Ranked variants of a minibinder against a Crenobacter DUF2513 domain-containing protein

Target sequence: MPHDESLVFQILHLMGRGTSPTLEERSLIRSVSESTGREYSPDDIERHLGYMLEHGLIKRSQIGNGRPRLQLGWAGYDYLDDN

Starting minibinder, 72 residues: MPKSSLERIREHAKKVVEENKGKSKEEILILVVEELRKAGFDIEEIKNRLFSLLQDYHGLNFDPSEFLALVA

Structure prediction before any mutation:
Amino acid sequence: MPHDESLVFQILHLMGRGTSPTLEERSLIRSVSESTGREYSPDDIERHLGYMLEHGLIKRSQIGNGRPRLQLGWAGYDYLDDN
Amino acid sequence: MPKSSLERIREHAKKVVEENKGKSKEEILILVVEELRKAGFDIEEIKNRLFSLLQDYHGLNFDPSEFLALVA
Repeated sequence: MPHDESLVFQILHLMGRGTSPTLEERSLIRSVSESTGREYSPDDIERHLGYMLEHGLIKRSQIGNGRPRLQLGWAGYDYLDDN
Repeated sequence: MPKSSLERIREHAKKVVEENKGKSKEEILILVVEELRKAGFDIEEIKNRLFSLLQDYHGLNFDPSEFLALVA
């Protein structure tokens, strides 16, 4: 299925507003679902995160035994600053 | 052609990292922040961009809490 560019932008925009350089992945999925009026299922959001990881818009990291965290990659910042 | 804000941040950071090889990552971060302040950047606005830049281009990895404390 093709990705929804509107959702990609909304995820990037929400991540770019954070005060911390990284966000917990599950919390981000919840926040995106809520900010989009639950228009997108958690599965749809997760699928889009996978696409964004593949294209370098975001990065995933895990420090120690903590849950995975996400951050904007440099390409993600380029996208936001261009829009 | 005018360079973007991100390009300028990247160039300033690259200069500082290259000039200070051999120093700790914490010392390098402090120097990068000072250089960016001198160049007119608001560190609070760009700190997360800087976190990603140092990781992606320079292999300088920080714990987020450590990073935030150092750039405050």

The site on the target, a DUF2513 domain-containing protein from Crenobacter, combined a helical face (W74, Y77, D78 and D81), strand residues including K59, Q71 and L72, and a loop running from G18 to T22. The starting binder met it mainly through helix 3, from N48 to Y57. Binder L6 in helix 1 also rested on the helical face, while P64 and L68 in helix 4 lay against target P21. All structures and effects on binding described here were computed predictions, and none was measured.

Each variant was compared with the current lead, initially the starting design. The first step made Y57N in binder helix 3, where the tyrosine had packed against target W74. The predicted effect was reduced binding. The variant could not be placed reliably on the target, so its contacts were unknown. A small, polar asparagine probably covered the indole ring less well than an aromatic side chain.

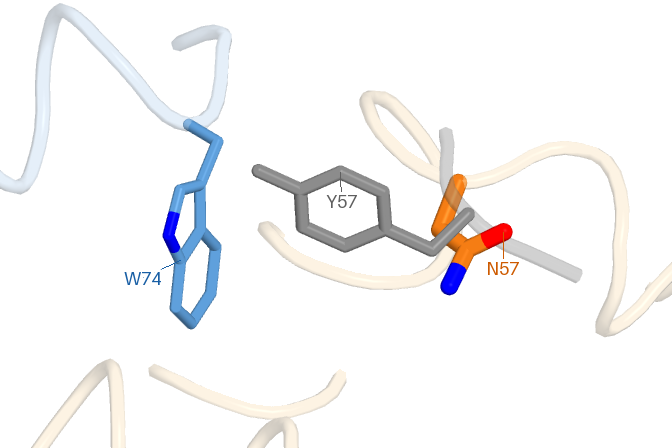
Y57N beside target W74, overlaid on the earlier pose, with the old side chain in gray, the new one in orange and target residues in blue. In every panel, a dashed line is a polar contact in that particular model; the discussion ignores those that don't recur across predictions.

Step 2, R49G, removed a helix 3 arginine that had lain against target Y77 and formed a salt bridge with D81. In modelled binding, the variant underperformed the current lead, and it had no dependable pose. Glycine has no side chain to supply either interaction, and its flexibility may also have loosened the helix.

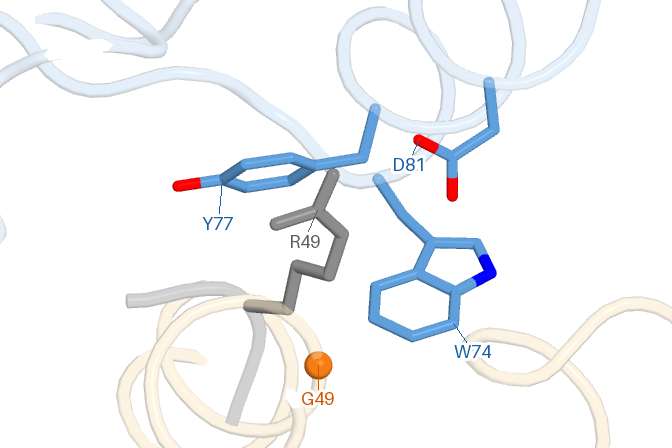
R49G overlaid on the earlier pose, with target W74, Y77 and D81.

In step 3, L53A shortened a helix 3 side chain in contact with target W74. The mutation compromised predicted affinity and left the binding geometry uncertain. Alanine suits helices, so the likelier cause was a loss of hydrophobic bulk beside the tryptophan.

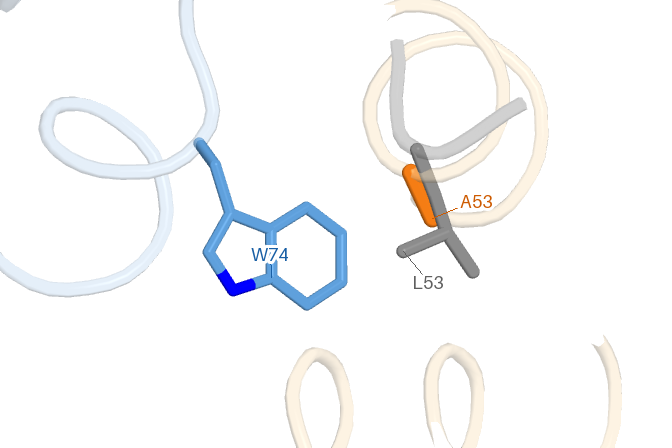
L53A overlaid on the earlier pose, with target W74.

Step 4 examined F51K, at a helix 3 position whose ring had touched target P21 and Q71. The prediction was weaker binding, with no well-defined complex. A flexible, charged lysine was presumably a poor substitute for the flat face that an aromatic ring offers a proline.

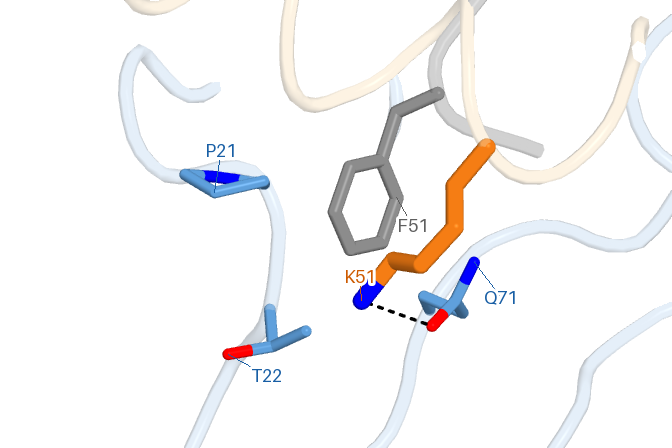
F51K with target P21, T22 and Q71.

Step 5 introduced R49I in place of the binder arginine that engaged target Y77 and D81. Computed binding fell short of the current lead, and no reliable arrangement emerged. Isoleucine offers hydrophobic surface but cannot pair with aspartate, which suggested that nonpolar bulk alone was insufficient here.

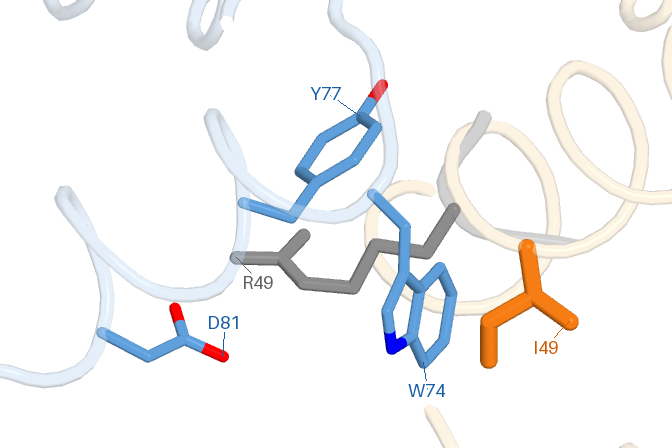
R49I superimposed on the earlier pose, near target W74, Y77 and D81.

In step 6, P64L replaced the helix 4 proline that rested on target P21. The mutation lowered expected affinity. Without a trustworthy pose, contacts could not explain the result, although a larger nonpolar group may have fitted poorly beside the target loop.

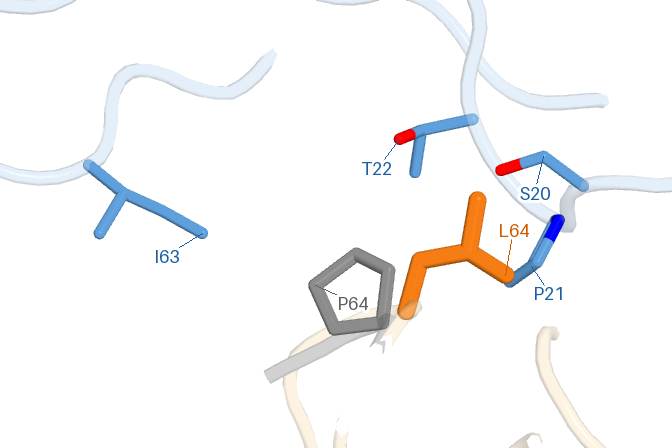
P64L superimposed on the earlier pose, near target S20, P21, T22 and I63.

Step 7 tested K47L, changing a helix 3 lysine that only grazed target T19. Binding was predicted to decrease, and the variant's placement was unresolved. So marginal a contact did not account for the loss, which may have arisen from altered charge or an effect within the binder.

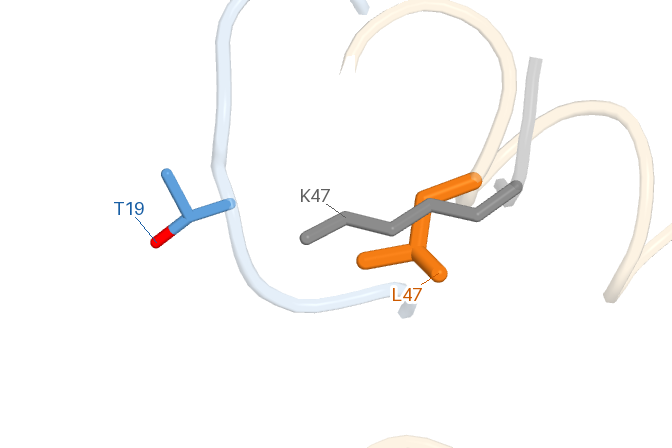
K47L beside target T19.

Step 8 made N48K in helix 3. The asparagine had hydrogen-bonded to the backbone of target G18 and S20, packed against P21, and bonded through its own backbone to target Y77. The variant trailed the current lead in predicted binding and gave no credible complex. A short amide can both donate and accept hydrogen bonds, and the longer, donor-only lysine probably could not match the loop backbone in the same way.

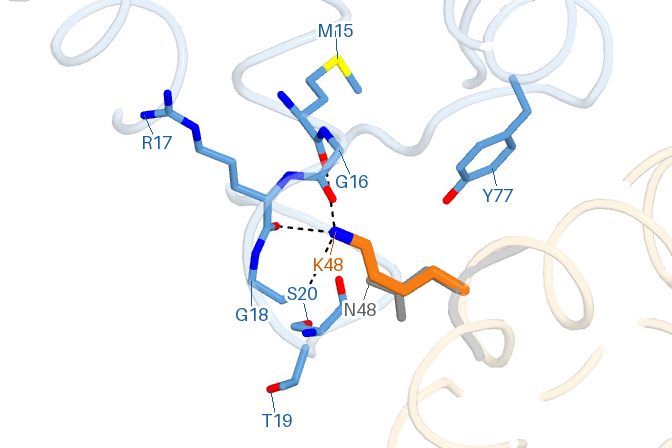
N48K with target M15 through S20 and Y77.

In step 9, D56W replaced a helix 3 aspartate that formed a salt bridge with target K59 and a hydrogen bond to the backbone of W74. The mutation impaired modelled affinity, and the bound orientation was uncertain. Tryptophan lacks the carboxylate behind both interactions and may also have crowded this polar spot.

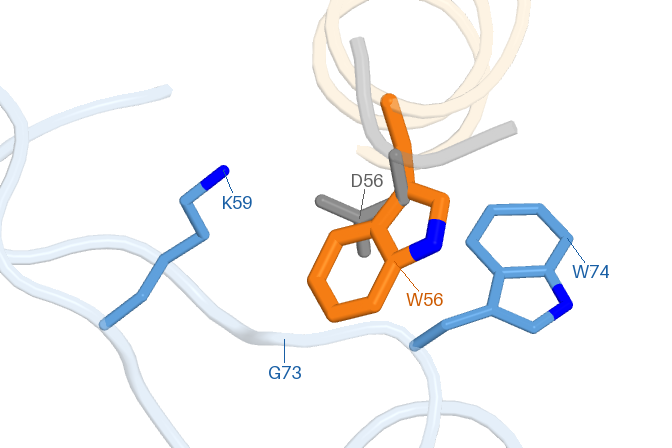
D56W with target K59, G73 and W74.

Step 10 examined S5L in helix 1, where the serine had made no consistent contact with the target. The prediction was enhanced binding, and the variant became the current lead. The leucine had no steady partner on the target either. Elsewhere, binder P64 gained contact with target T22, and the backbone of binder N48 lost its hydrogen bond to target Y77. These shifts did not clearly explain the gain. Leucine favors helices more than serine does and may have steadied helix 1.

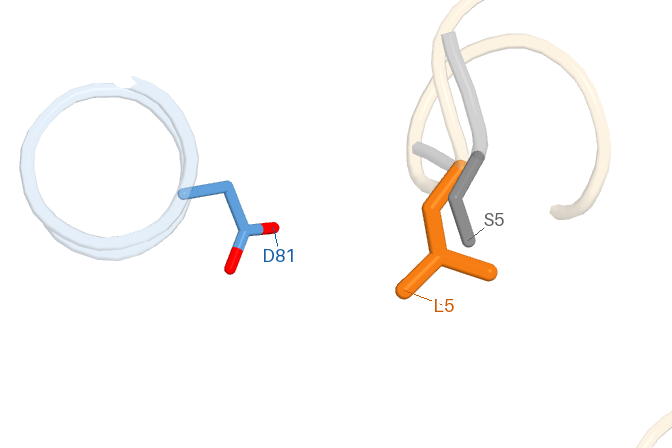
S5L with target D81.

Step 11 applied Y57N to the lead carrying S5L, again replacing the tyrosine that lay on target W74. In computed binding, the variant underperformed the current lead, and it could not be positioned with confidence. The same result in both backgrounds supported a need for a large ring beside the tryptophan.

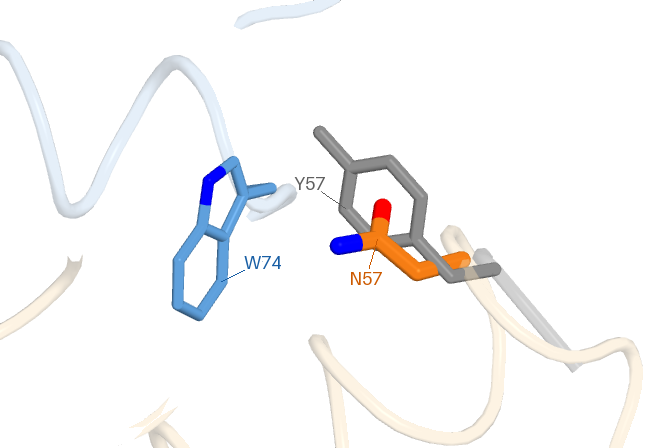
Y57N beside target W74.

In step 12, P64D changed the helix 4 proline, which now packed against target T22. The mutation greatly boosted predicted affinity and was carried forward with S5L. The aspartate touched target P21 and T22, hydrogen-bonded to both the backbone and side chain of T22, and formed a salt bridge with R69 on a target strand. Binder F67 also gained contact with target P21. A short acidic side chain apparently suited this cluster of hydrogen-bond donors and positive charge, which neither proline nor leucine could satisfy.

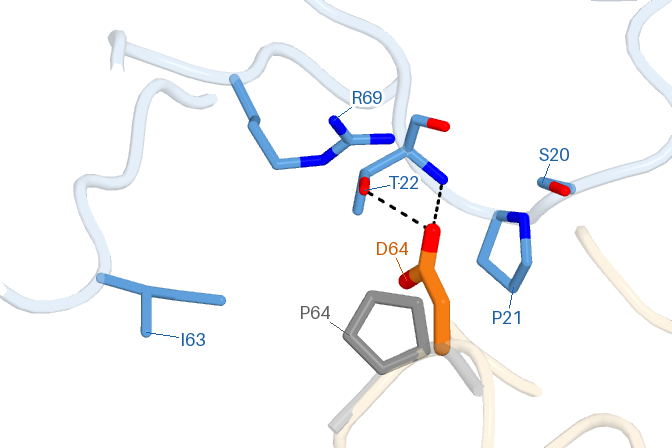
P64D with target S20, P21, T22, I63 and R69.

Step 13 tested R49V at the binder arginine that still rested on target Y77 and paired with D81. The predicted effect was a large reduction in binding, with no dependable pose. Valine is short, uncharged and a modest helix former, and the new contacts in helix 4 apparently could not make up for the missing arginine.

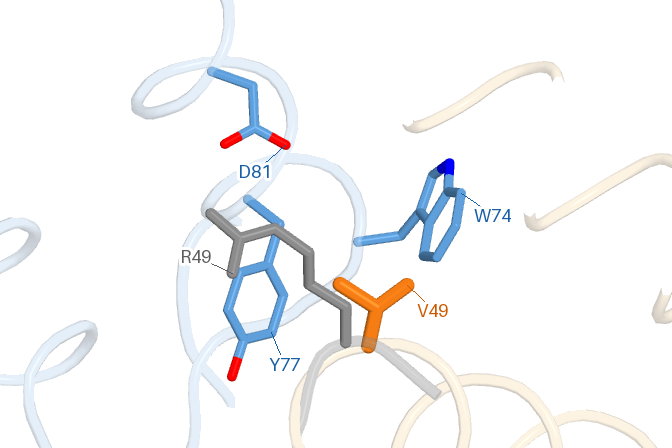
R49V overlaid on the earlier pose, with target W74, Y77 and D81.

Step 14, F67K, replaced the helix 4 phenylalanine that lay against target P21. Modelled binding fell far below that of the current lead, and the complex was poorly defined. As at binder position 51, exchanging a ring for lysine probably removed nonpolar cover from the target proline.

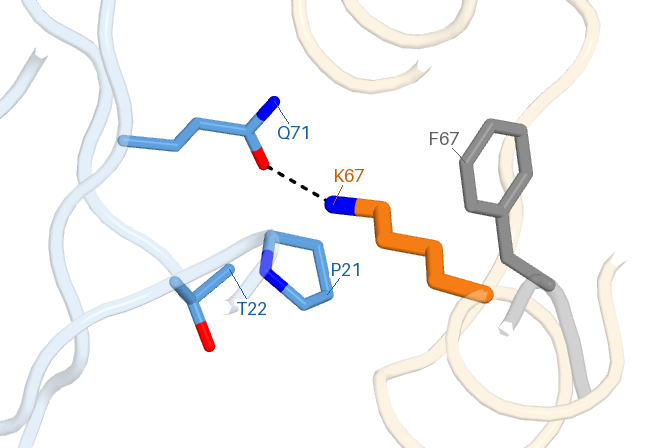
F67K with target P21, T22 and Q71.

In step 15, D64A trimmed the binder aspartate that touched target P21, hydrogen-bonded to T22 and paired with R69. The mutation severely compromised expected affinity. Alanine still packed against P21 and T22, but the hydrogen bonds and salt bridge were gone. Binder F67 also lost contact with target P21, while binder D56 gained packing against target W74. Because packing at position 64 survived, the aspartate's value most likely lay in its carboxylate, rather than simply in the removal of proline.

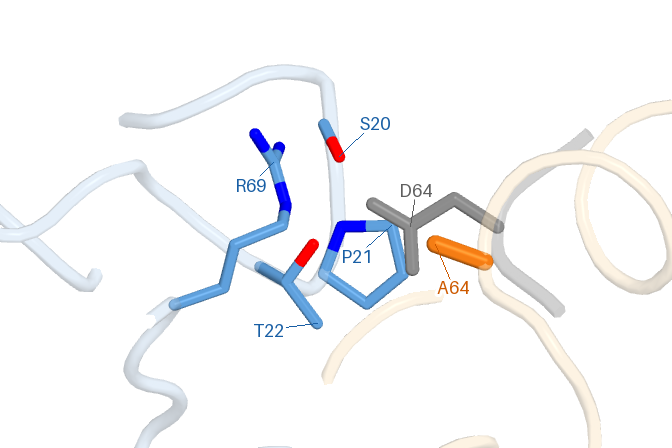
D64A with target S20, P21, T22 and R69.

Step 16 examined R49M, exchanging the binder's partner for target Y77 and D81 for another long, flexible side chain. The prediction was much weaker binding, and no reliable placement was obtained. Methionine approximates the aliphatic stem of arginine without its charged tip. Together with the glycine, isoleucine and valine variants, this pointed to the guanidinium group and its salt bridge as the important feature.

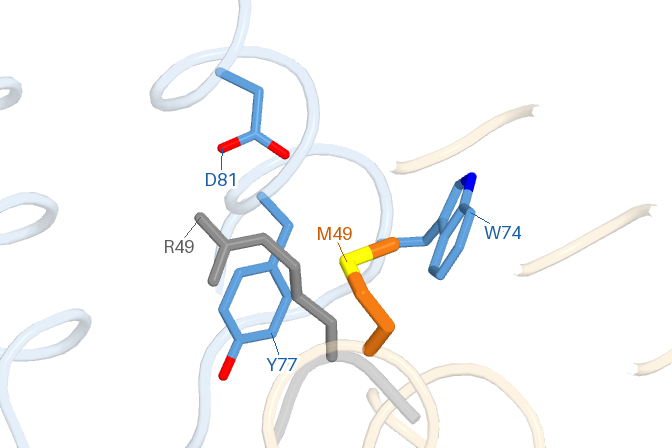
R49M superimposed on the earlier pose, near target W74, Y77 and D81.

Step 17 made S52L in helix 3. The serine had hydrogen-bonded to the backbone of target L72 and W74 and touched Y77. In predicted binding, the variant far outperformed the current lead and replaced it. The leucine packed against target G73, W74 and Y77. Besides the serine's hydrogen bonds, the binder gave up those from D56 to the target W74 backbone and from Y57 to W74, as well as the contact of F51 with target Q71. Burying a hydrophobic side chain against the aromatic rings presumably outweighed these losses, since polar groups must shed water to pair and often yield little net gain.

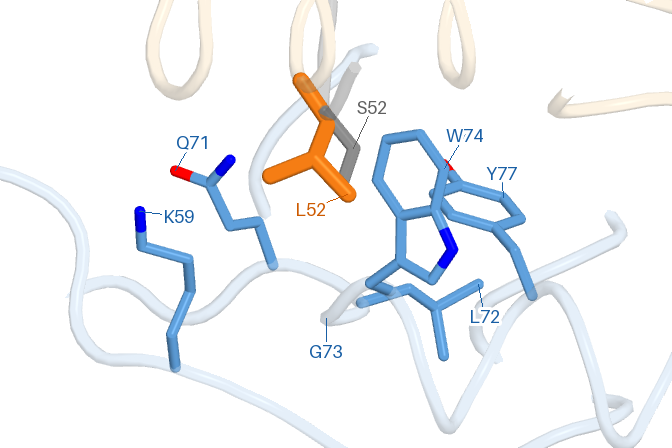
S52L with target K59, Q71, L72, G73, W74 and Y77.

In step 18, F51H altered the helix 3 ring that now lay on target P21 and T22. The mutation left computed affinity about the same and was not kept. Histidine retained the P21 contact and hydrogen-bonded to target Q71. Binder L52 also gained contact with Q71, whereas binder Q55 lost its hydrogen bond to target K59. These changes may have offset one another, and the contrast with lysine suggested that a flat ring mattered here even when it was more polar.

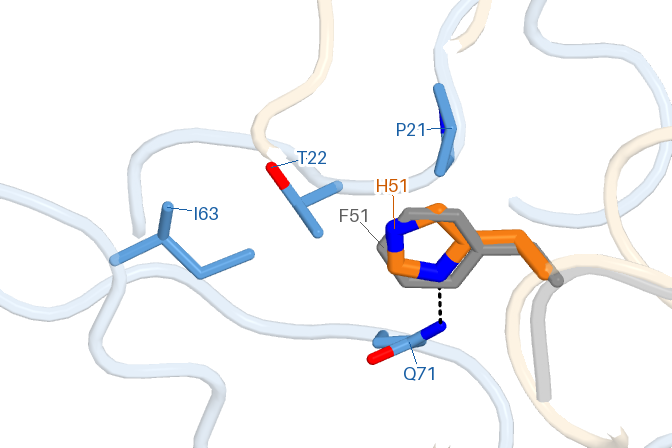
F51H with target P21, T22, I63 and Q71.

Step 19 tested L53I at the helix 3 leucine that rested against target W74. Binding was predicted to improve, and the mutation was retained. Isoleucine touched the same residue, so the contacts alone did not explain the gain. Its different branching may have fitted the indole more closely while keeping the bulk that alanine lacked.

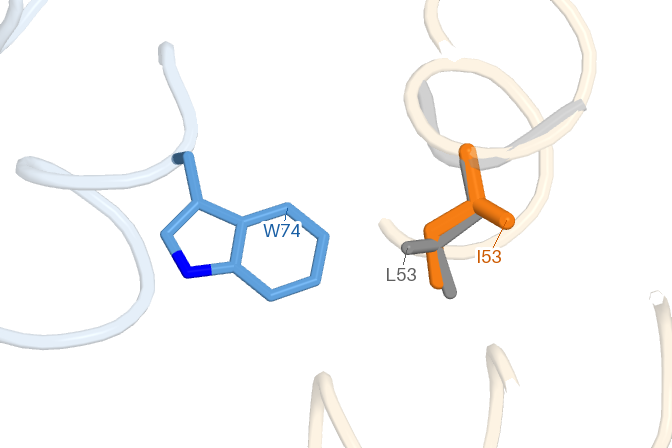
L53I beside target W74.

The best design overall carried S5L, S52L, L53I and P64D. It ranked far above the start in predicted binding, and its interface was modelled with confidence. In this complex, binder L5 touched target D81 and binder R10 lay against target W74.

Final sequence: MPKSLLERIREHAKKVVEENKGKSKEEILILVVEELRKAGFDIEEIKNRLFLILQDYHGLNFDDSEFLALVA

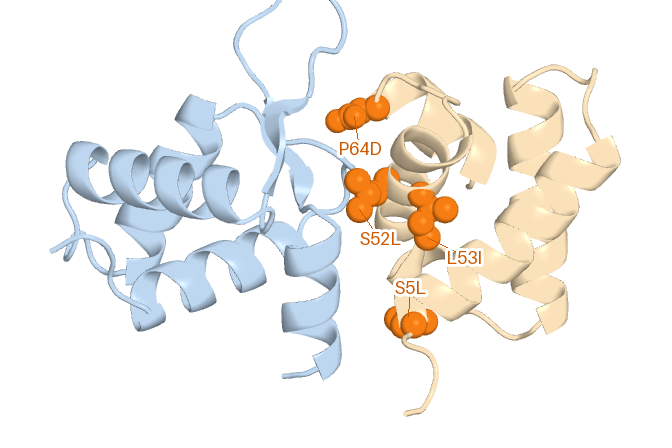
The whole final complex, with the target in pale blue, the binder in pale orange and the side chains that differ from the start as orange spheres.

Taken together, the predictions favored a binder that covered target W74 and Y77 with substantial hydrophobic side chains from helix 3: leucine at 52, isoleucine at 53 and tyrosine at 57. Around target P21, they favored rings, with phenylalanine or histidine at binder position 51 and phenylalanine at 67. Leucine was also preferred to serine at 5, and lysine to leucine at 47, for less clear reasons. Binder L6, Q55 and L68 contributed contacts but were never varied.

The favored polar residues each matched a specific partner: binder N48 with the target loop backbone, R49 with target D81, D56 with target K59, and D64 with target T22 and R69. The predictions argued against uncharged replacements at binder positions 49, 56 and 64, against lysine at 48, 51 or 67, and against small side chains at 53 or 57.